User: The target is a YCII-related domain-containing protein from Pseudomonadota.

Target sequence: MKFYLCKYIPPRADFLASMTGDEREWMRQHGAFLDELLDRGLIVAHGPVMDPGGGYGLSLYRIADDQDIQAITSQDPIVRNGAGHYEHHPMLHLSVHG

Starting nanobody sequence: EVQLLESGGGEVQPGGSLRLSCAASGFTFSIYFMSWYRQAPGKQREWVSEIWFLDIAPYAESVKGRFTISRDNAKNTLYLQMSSLRAEDTAVYYCAKPGRPYSVGNIDHWGQGTLVTVKP

This is the structural model for those sequences.
């Protein structure tokens, strides 16, 4: 197993305050995408993080050694529609409750 | 159990104003992105507005600049201030709760609705 901290970075600092109707729909699909990964056990947690730069989405991955993190996150509908990008940070270990 | 109870609907003249309220109970109101939807006679239910954290609120293009969504977390109440009302705003307005905290859309509970009629 290998572990990643992934950050979904919105396309602009004022994204939440300035999003269009299309972008709001992509945010909905983004949430559904992460829920599906959570249900499948590919991520162990996800949620929005507030910061001064306009916020980002956090997701913590636990995937098989032969899986490609970029191939997984590139399937996120919000990224496929050109709204934002992912950072992928390899983790040495991930401890979870339970 | 989750309850969403809308009020404040009624008849108004074109150009008039109306304020809708939604009293919420049975969940931790403050951590949910609450929304308003509406359904005109013979039409599909459509999204109107949604309020997030920090009072960030997107609107459907058809109501932008005329409607203001707000919330009072201490009173577990969602509001919709409607102004410059038009005949096409005639609909049943629904308060809506998503299935999980901090989620955009994906509604799992609806109120009973409150009727807004803008006279021709």
């Amino acid at each position: 197993m290998k572990f990643y901290l992934c950050k979904y970075i919105p396309p602009r600092a004022d994204f939440l305050a300035s999003m269009t109707g299309d972008e709001r729909e992509w945010m909905r699909q983004h949430g559904a995408f992460l829920d599906e990964l959570l249900d499948r056990g590919l991520i162990v947690a996800h949620g929005p993080v507030m910061d001064p730069g306009g916020g980002y989405g956090l997701s913590l991955y636990r995937i098989a050694d032969d899986q490609d993190i970029q191939a997984i996150t590139s399937q996120d509908p919000i990224v496929r529609n050109g709204a934002g990008h992912y950072e992928h940070h390899p983790m040495l270990h991930l401890s979870v409750h339970g | 159990e989750v309850q969403l109870l809308e009020s404040g609907g009624g008849e108004v003249q074109p150009g008039g104003s109306l304020r809708l309220s939604c009293a919420a109970s049975g969940f931790t109101f403050s951590i949910y992105f609450m929304s308003w939807y509406r359904q005109a006679p013979g039409k599909q239910r459509e999204w109107v507005s949604e309020i997030w954290f920090l009072d960030i609120a997107p609107y459907a293009e058809s109501v932008k600049g005329r409607f203001t969504i707000s919330r009072d977390n201490a009173k577990n109440t969602l509001y919709l201030q409607m102004s410059s009302l038009r005949a096409e705003d005639t609909a049943v307005y629904y308060c809506a709760k998503p299935g999980r905290p901090y989620s955009v859309g994906n509604i799992d509970h609806w109120g009973q609705g409150t009727l807004v009629t803008v006279k021709p």

Reply: All structures and binding outcomes discussed here are computed, not measured.

User: With each chain numbered sequentially, what does P58Y in the binder's CDR2 do?

Reply: P58Y is expected to hurt. The proline rests against target R24, while the tyrosine candidate has no reliable modelled pose, so the cause is unclear.

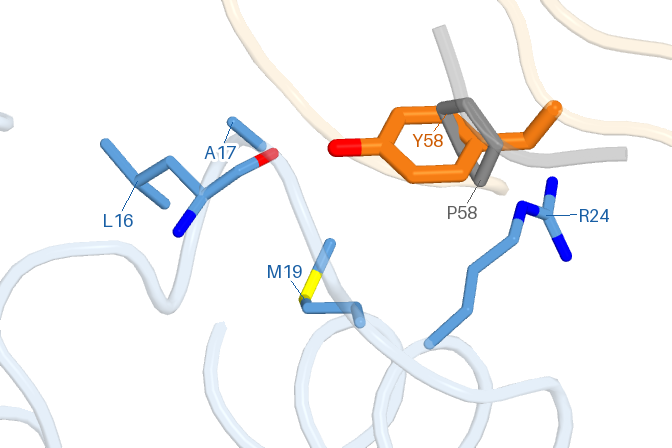
P58Y with target L16, A17, M19 and R24; close-ups show the old side chain in gray, the new one in orange and target residues in blue. Throughout, dashed lines are the polar contacts of just the one model drawn; the text follows the consensus of the predictions, so the two can differ.

User: What about N106D in CDR3?

Reply: Predicted affinity is lower. N106 lies against target R28 and hydrogen-bonds to it. Aspartate might seem a natural partner for arginine, but this candidate cannot be placed with confidence, which suggests the neutral amide fits better.

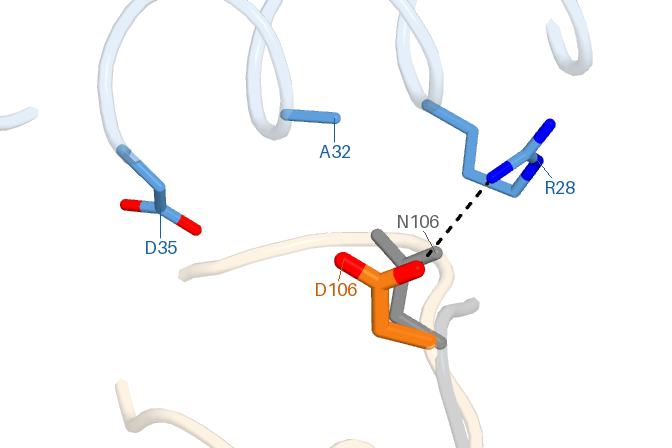
N106D beside target R28, A32 and D35.

User: And F53L in CDR2?

Reply: This candidate is a poorer predicted binder. F53 contacts target L16 and M50. Leucine may cover these hydrophobic side chains less fully, though its own contacts are uncertain.

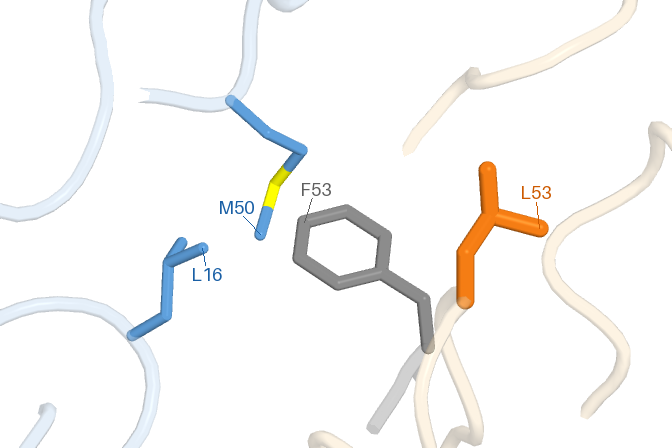
F53L with target L16 and M50.

User: How does R100L in CDR3 fare?

Reply: It is inferior by the score. R100 sits against target D35 and forms a salt bridge with it. No dependable pose emerges with leucine, which has no charge to pair with that acid.

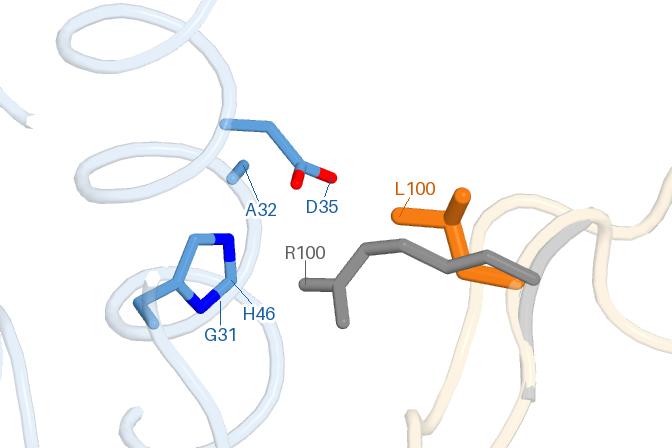
R100L laid onto the earlier design's pose, with target G31, A32, D35 and H46.

User: What happens with V104F, also in CDR3?

Reply: V104F is predicted to be damaging. The valine nestles against R24, M27 and R28 on a target helix. A phenyl ring may be too bulky there, although the new arrangement is unresolved.

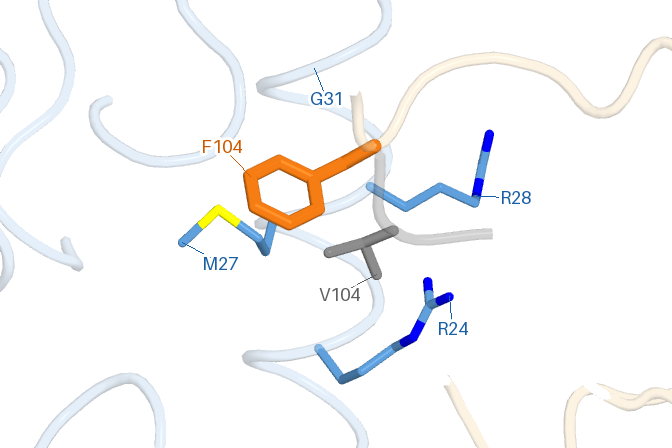
V104F near target R24, M27, R28 and G31.

User: And I56M in CDR2?

Reply: It is predicted to be tolerated, with about the same result. Both hydrophobic side chains touch target L16, and methionine's flexibility seems to add nothing. The starting sequence remains the best design so far.

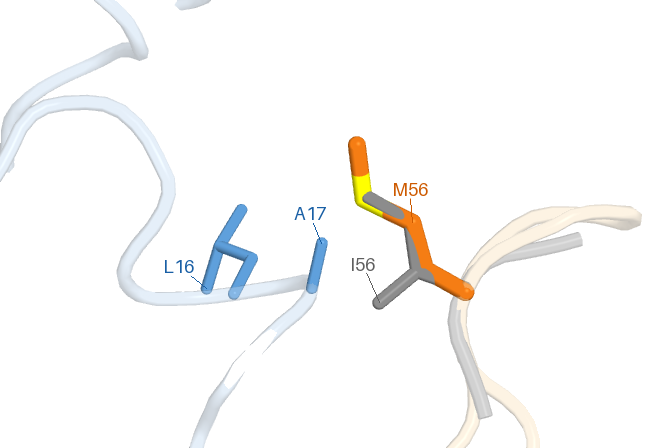
I56M with target L16 and A17.

User: What does G99K in CDR3 do?

Reply: G99K is expected to help, and it is carried forward. Glycine has no consistent target contact, whereas lysine grazes target D35 and D39. Binder N106 also gains contact with target A32. A positive charge near two acids may be favorable even with so light a touch.

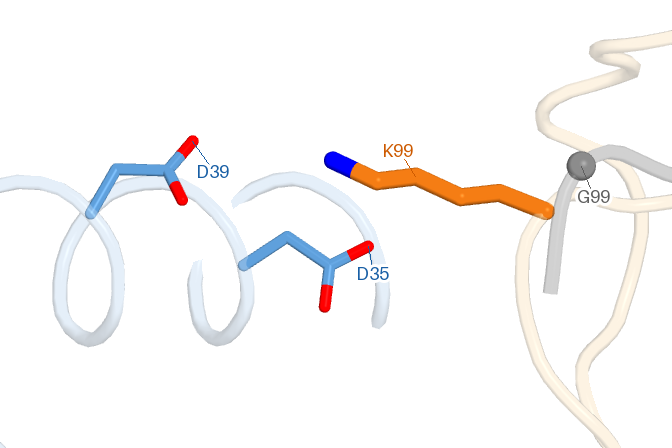
G99K beside target D35 and D39.

User: With K99 in place, how does P58Y compare?

Reply: It is inferior by the score to the best design so far. Here P58 has no lasting target contact, while tyrosine hydrogen-bonds to the backbone of target L16 and leans on target M19. However, binder N106 loses its contact with target A32, so the local gains may come at a cost elsewhere.

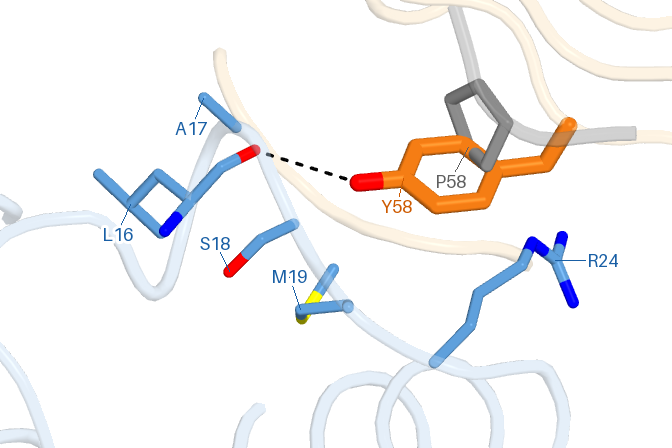
P58Y among target L16, A17, S18, M19 and R24.

User: What about R100Y?

Reply: Predicted affinity is much lower. Tyrosine is large and can hydrogen-bond, but it cannot reproduce arginine's salt bridge to target D35. That loss is a likely cause, though the candidate's pose is unreliable.

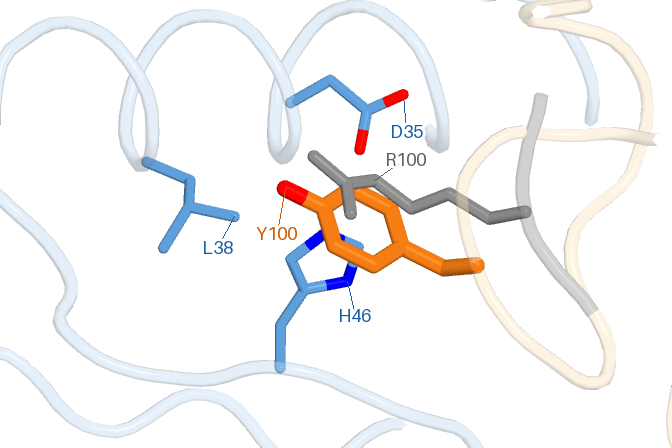
R100Y with target D35, L38 and H46.

User: And E50Q in the binder's CDR2?

Reply: E50Q is predicted to be severely damaging. E50 forms a salt bridge with target R24, and the glutamine candidate finds no convincing pose. Since glutamine keeps nearly the same shape, the negative charge is probably what matters.

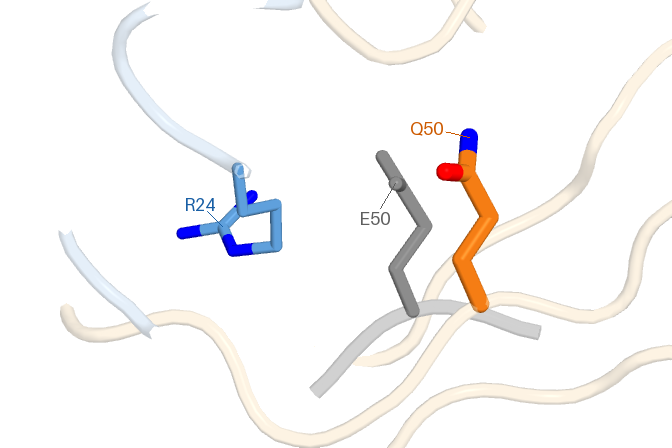
E50Q beside target R24.

User: How does R100V do?

Reply: It is a far poorer predicted binder. Short, neutral valine has neither the reach nor the charge that arginine brings to target D35, and where this candidate would sit is uncertain.

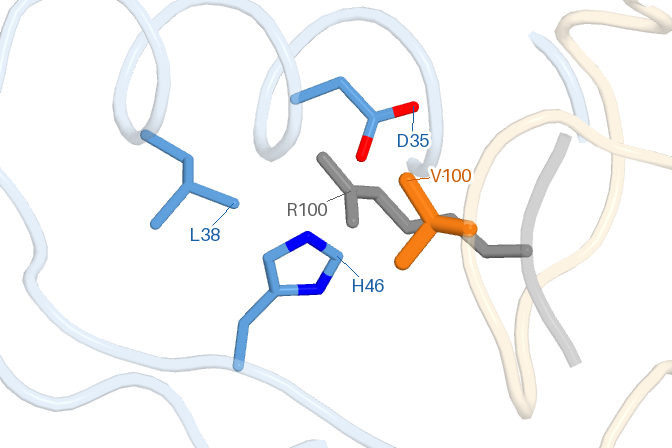
R100V near target D35, L38 and H46.

User: What is the outcome for V104Y?

Reply: It is expected to hurt badly. Valine's fit against target R24, M27 and R28 gives way to a poorly defined complex. As with phenylalanine, the ring may need more room than the helix surface offers.

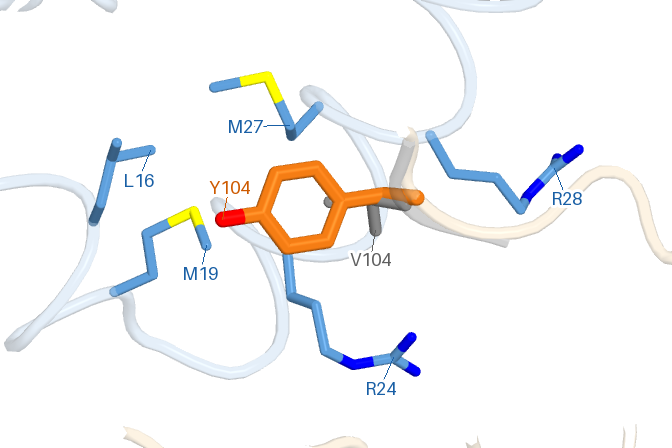
V104Y with target L16, M19, R24, M27 and R28.

User: And E50D?

Reply: Predicted affinity is higher, so E50D joins G99K in the best design so far. Aspartate keeps the salt bridge to target R24, and binder framework residue Y37 gains a hydrogen bond to the same arginine, although binder N106 loses contact with target A32. The shorter acid may let R24 settle where both partners can reach it.

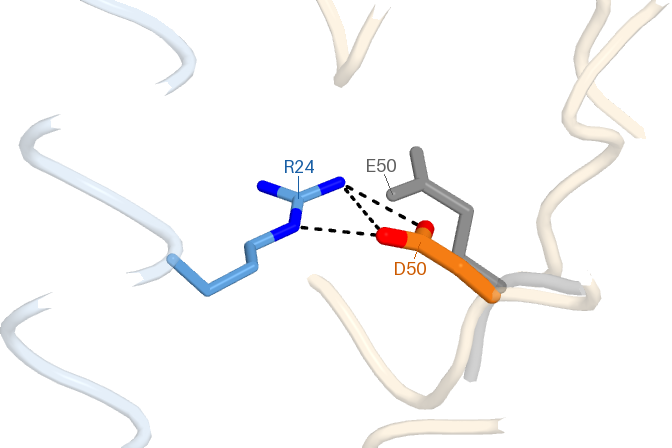
E50D beside target R24.

User: What does R100M do?

Reply: This candidate is far inferior by the score. Arginine's contact and salt bridge with target D35 are replaced by no trustworthy arrangement. Methionine is long and flexible too, so reach without charge appears insufficient.

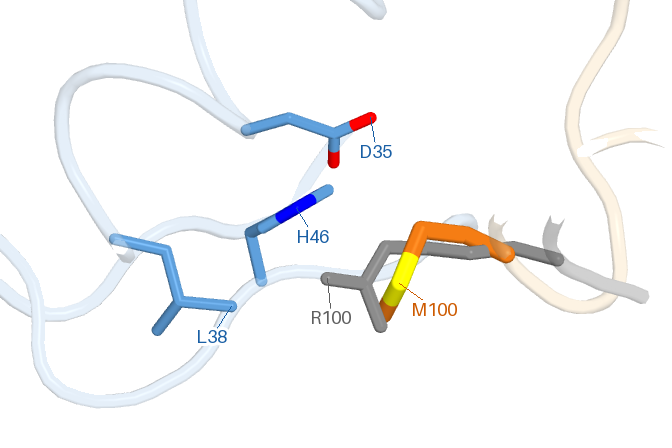
R100M with target D35, L38 and H46.

User: How about W52L in CDR2?

Reply: W52L is predicted to be advantageous and is kept, giving E50D+W52L+G99K. Tryptophan touches target L16 and M19, while leucine touches only L16. A smaller hydrophobic group may fit more easily, but the contacts alone do not explain the gain.

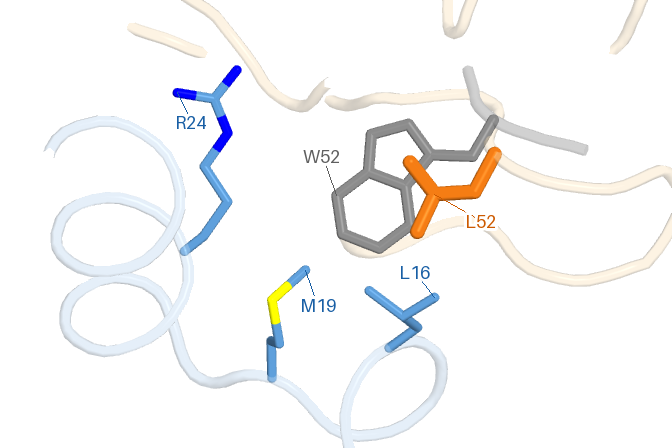
W52L near target L16, M19 and R24.

User: And N106S?

Reply: Predicted affinity is far lower. In the best design so far, N106 rests on target R28 and hydrogen-bonds to both its side chain and its backbone. Serine only brushes target R28 and A32, and is probably too short to make those bonds.

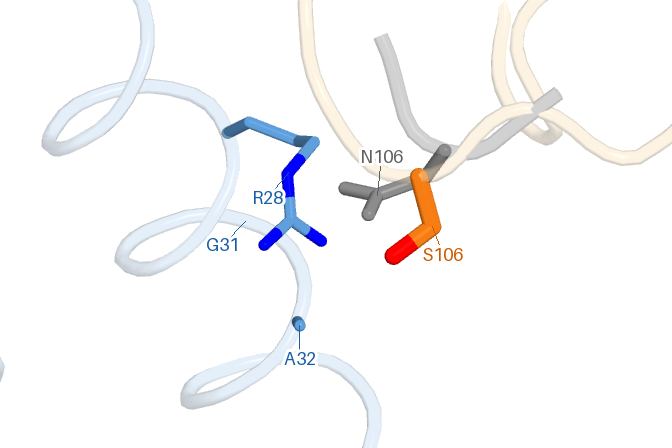
N106S with target R28, G31 and A32.

User: What happens with V104D?

Reply: The result is a much poorer predicted binder. Valine lies against target R24 and M27, while the aspartate candidate cannot be positioned reliably. Despite the nearby arginines, this spot seems to call for nonpolar contact, and burying a charge there would be costly.

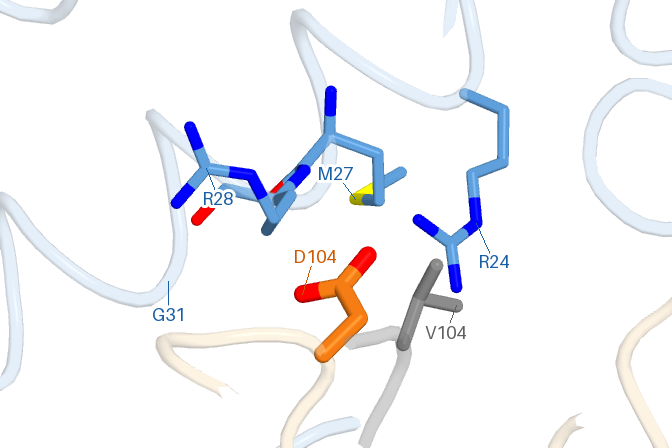
V104D among target R24, M27, R28 and G31.

User: And P58A?

Reply: P58A is superior by the score and is carried forward. Proline touches target M19 in this background, whereas alanine makes no persistent target contact. The contacts do not account for the benefit, though removing proline's backbone constraint might let CDR2 sit more comfortably.

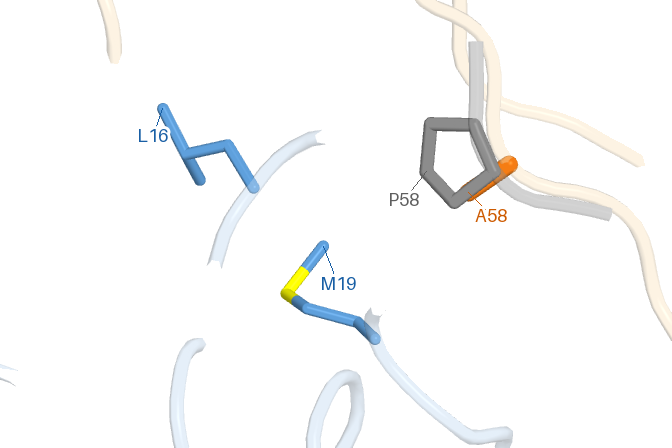
P58A with target L16 and M19.

User: Which design is best overall?

Reply: E50D+W52L+P58A+G99K is a far better predicted binder than the start, and its interface is modelled with confidence.

Final sequence: EVQLLESGGGEVQPGGSLRLSCAASGFTFSIYFMSWYRQAPGKQREWVSDILFLDIAAYAESVKGRFTISRDNAKNTLYLQMSSLRAEDTAVYYCAKPKRPYSVGNIDHWGQGTLVTVKP

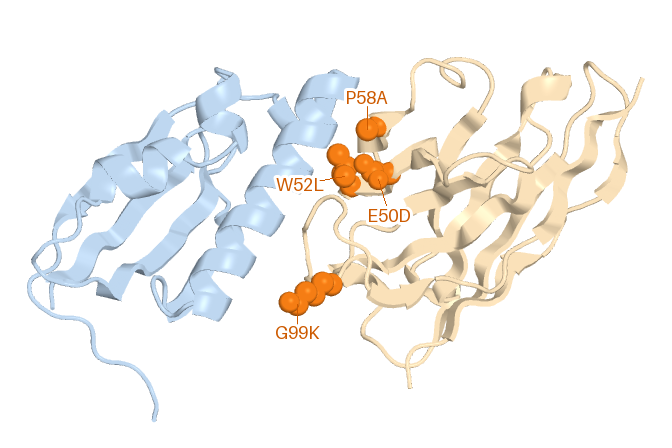
The whole final complex, with the target pale blue, the binder pale orange and side chains that differ from the start as orange spheres.

User: What does this target want from a binder?

Reply: The predictions favor two salt bridges. One needs an acid at binder position 50, preferably aspartate, to pair with target R24, supported by binder framework residues Y37 and W47. The other joins binder R100 to target D35, with lysine preferred over glycine at neighboring position 99. Along the same helical stretch, the binder's compact, nonpolar V104 meets target R24 and M27, and its N106 amide hydrogen-bonds to target R28.

In CDR2, the predictions favor modest hydrophobic side chains: L52 against target L16, I56 against target A17, and a small alanine at 58. Methionine is tolerated at 56 in the starting design, where phenylalanine is also preferred to leucine at 53, although F53 is not among the final contacts.

They argue against neutralizing binder positions 50 or 100, putting an aromatic ring or an acid at 104, replacing N106 with serine or aspartate, and placing tyrosine at 58, even when it adds contacts.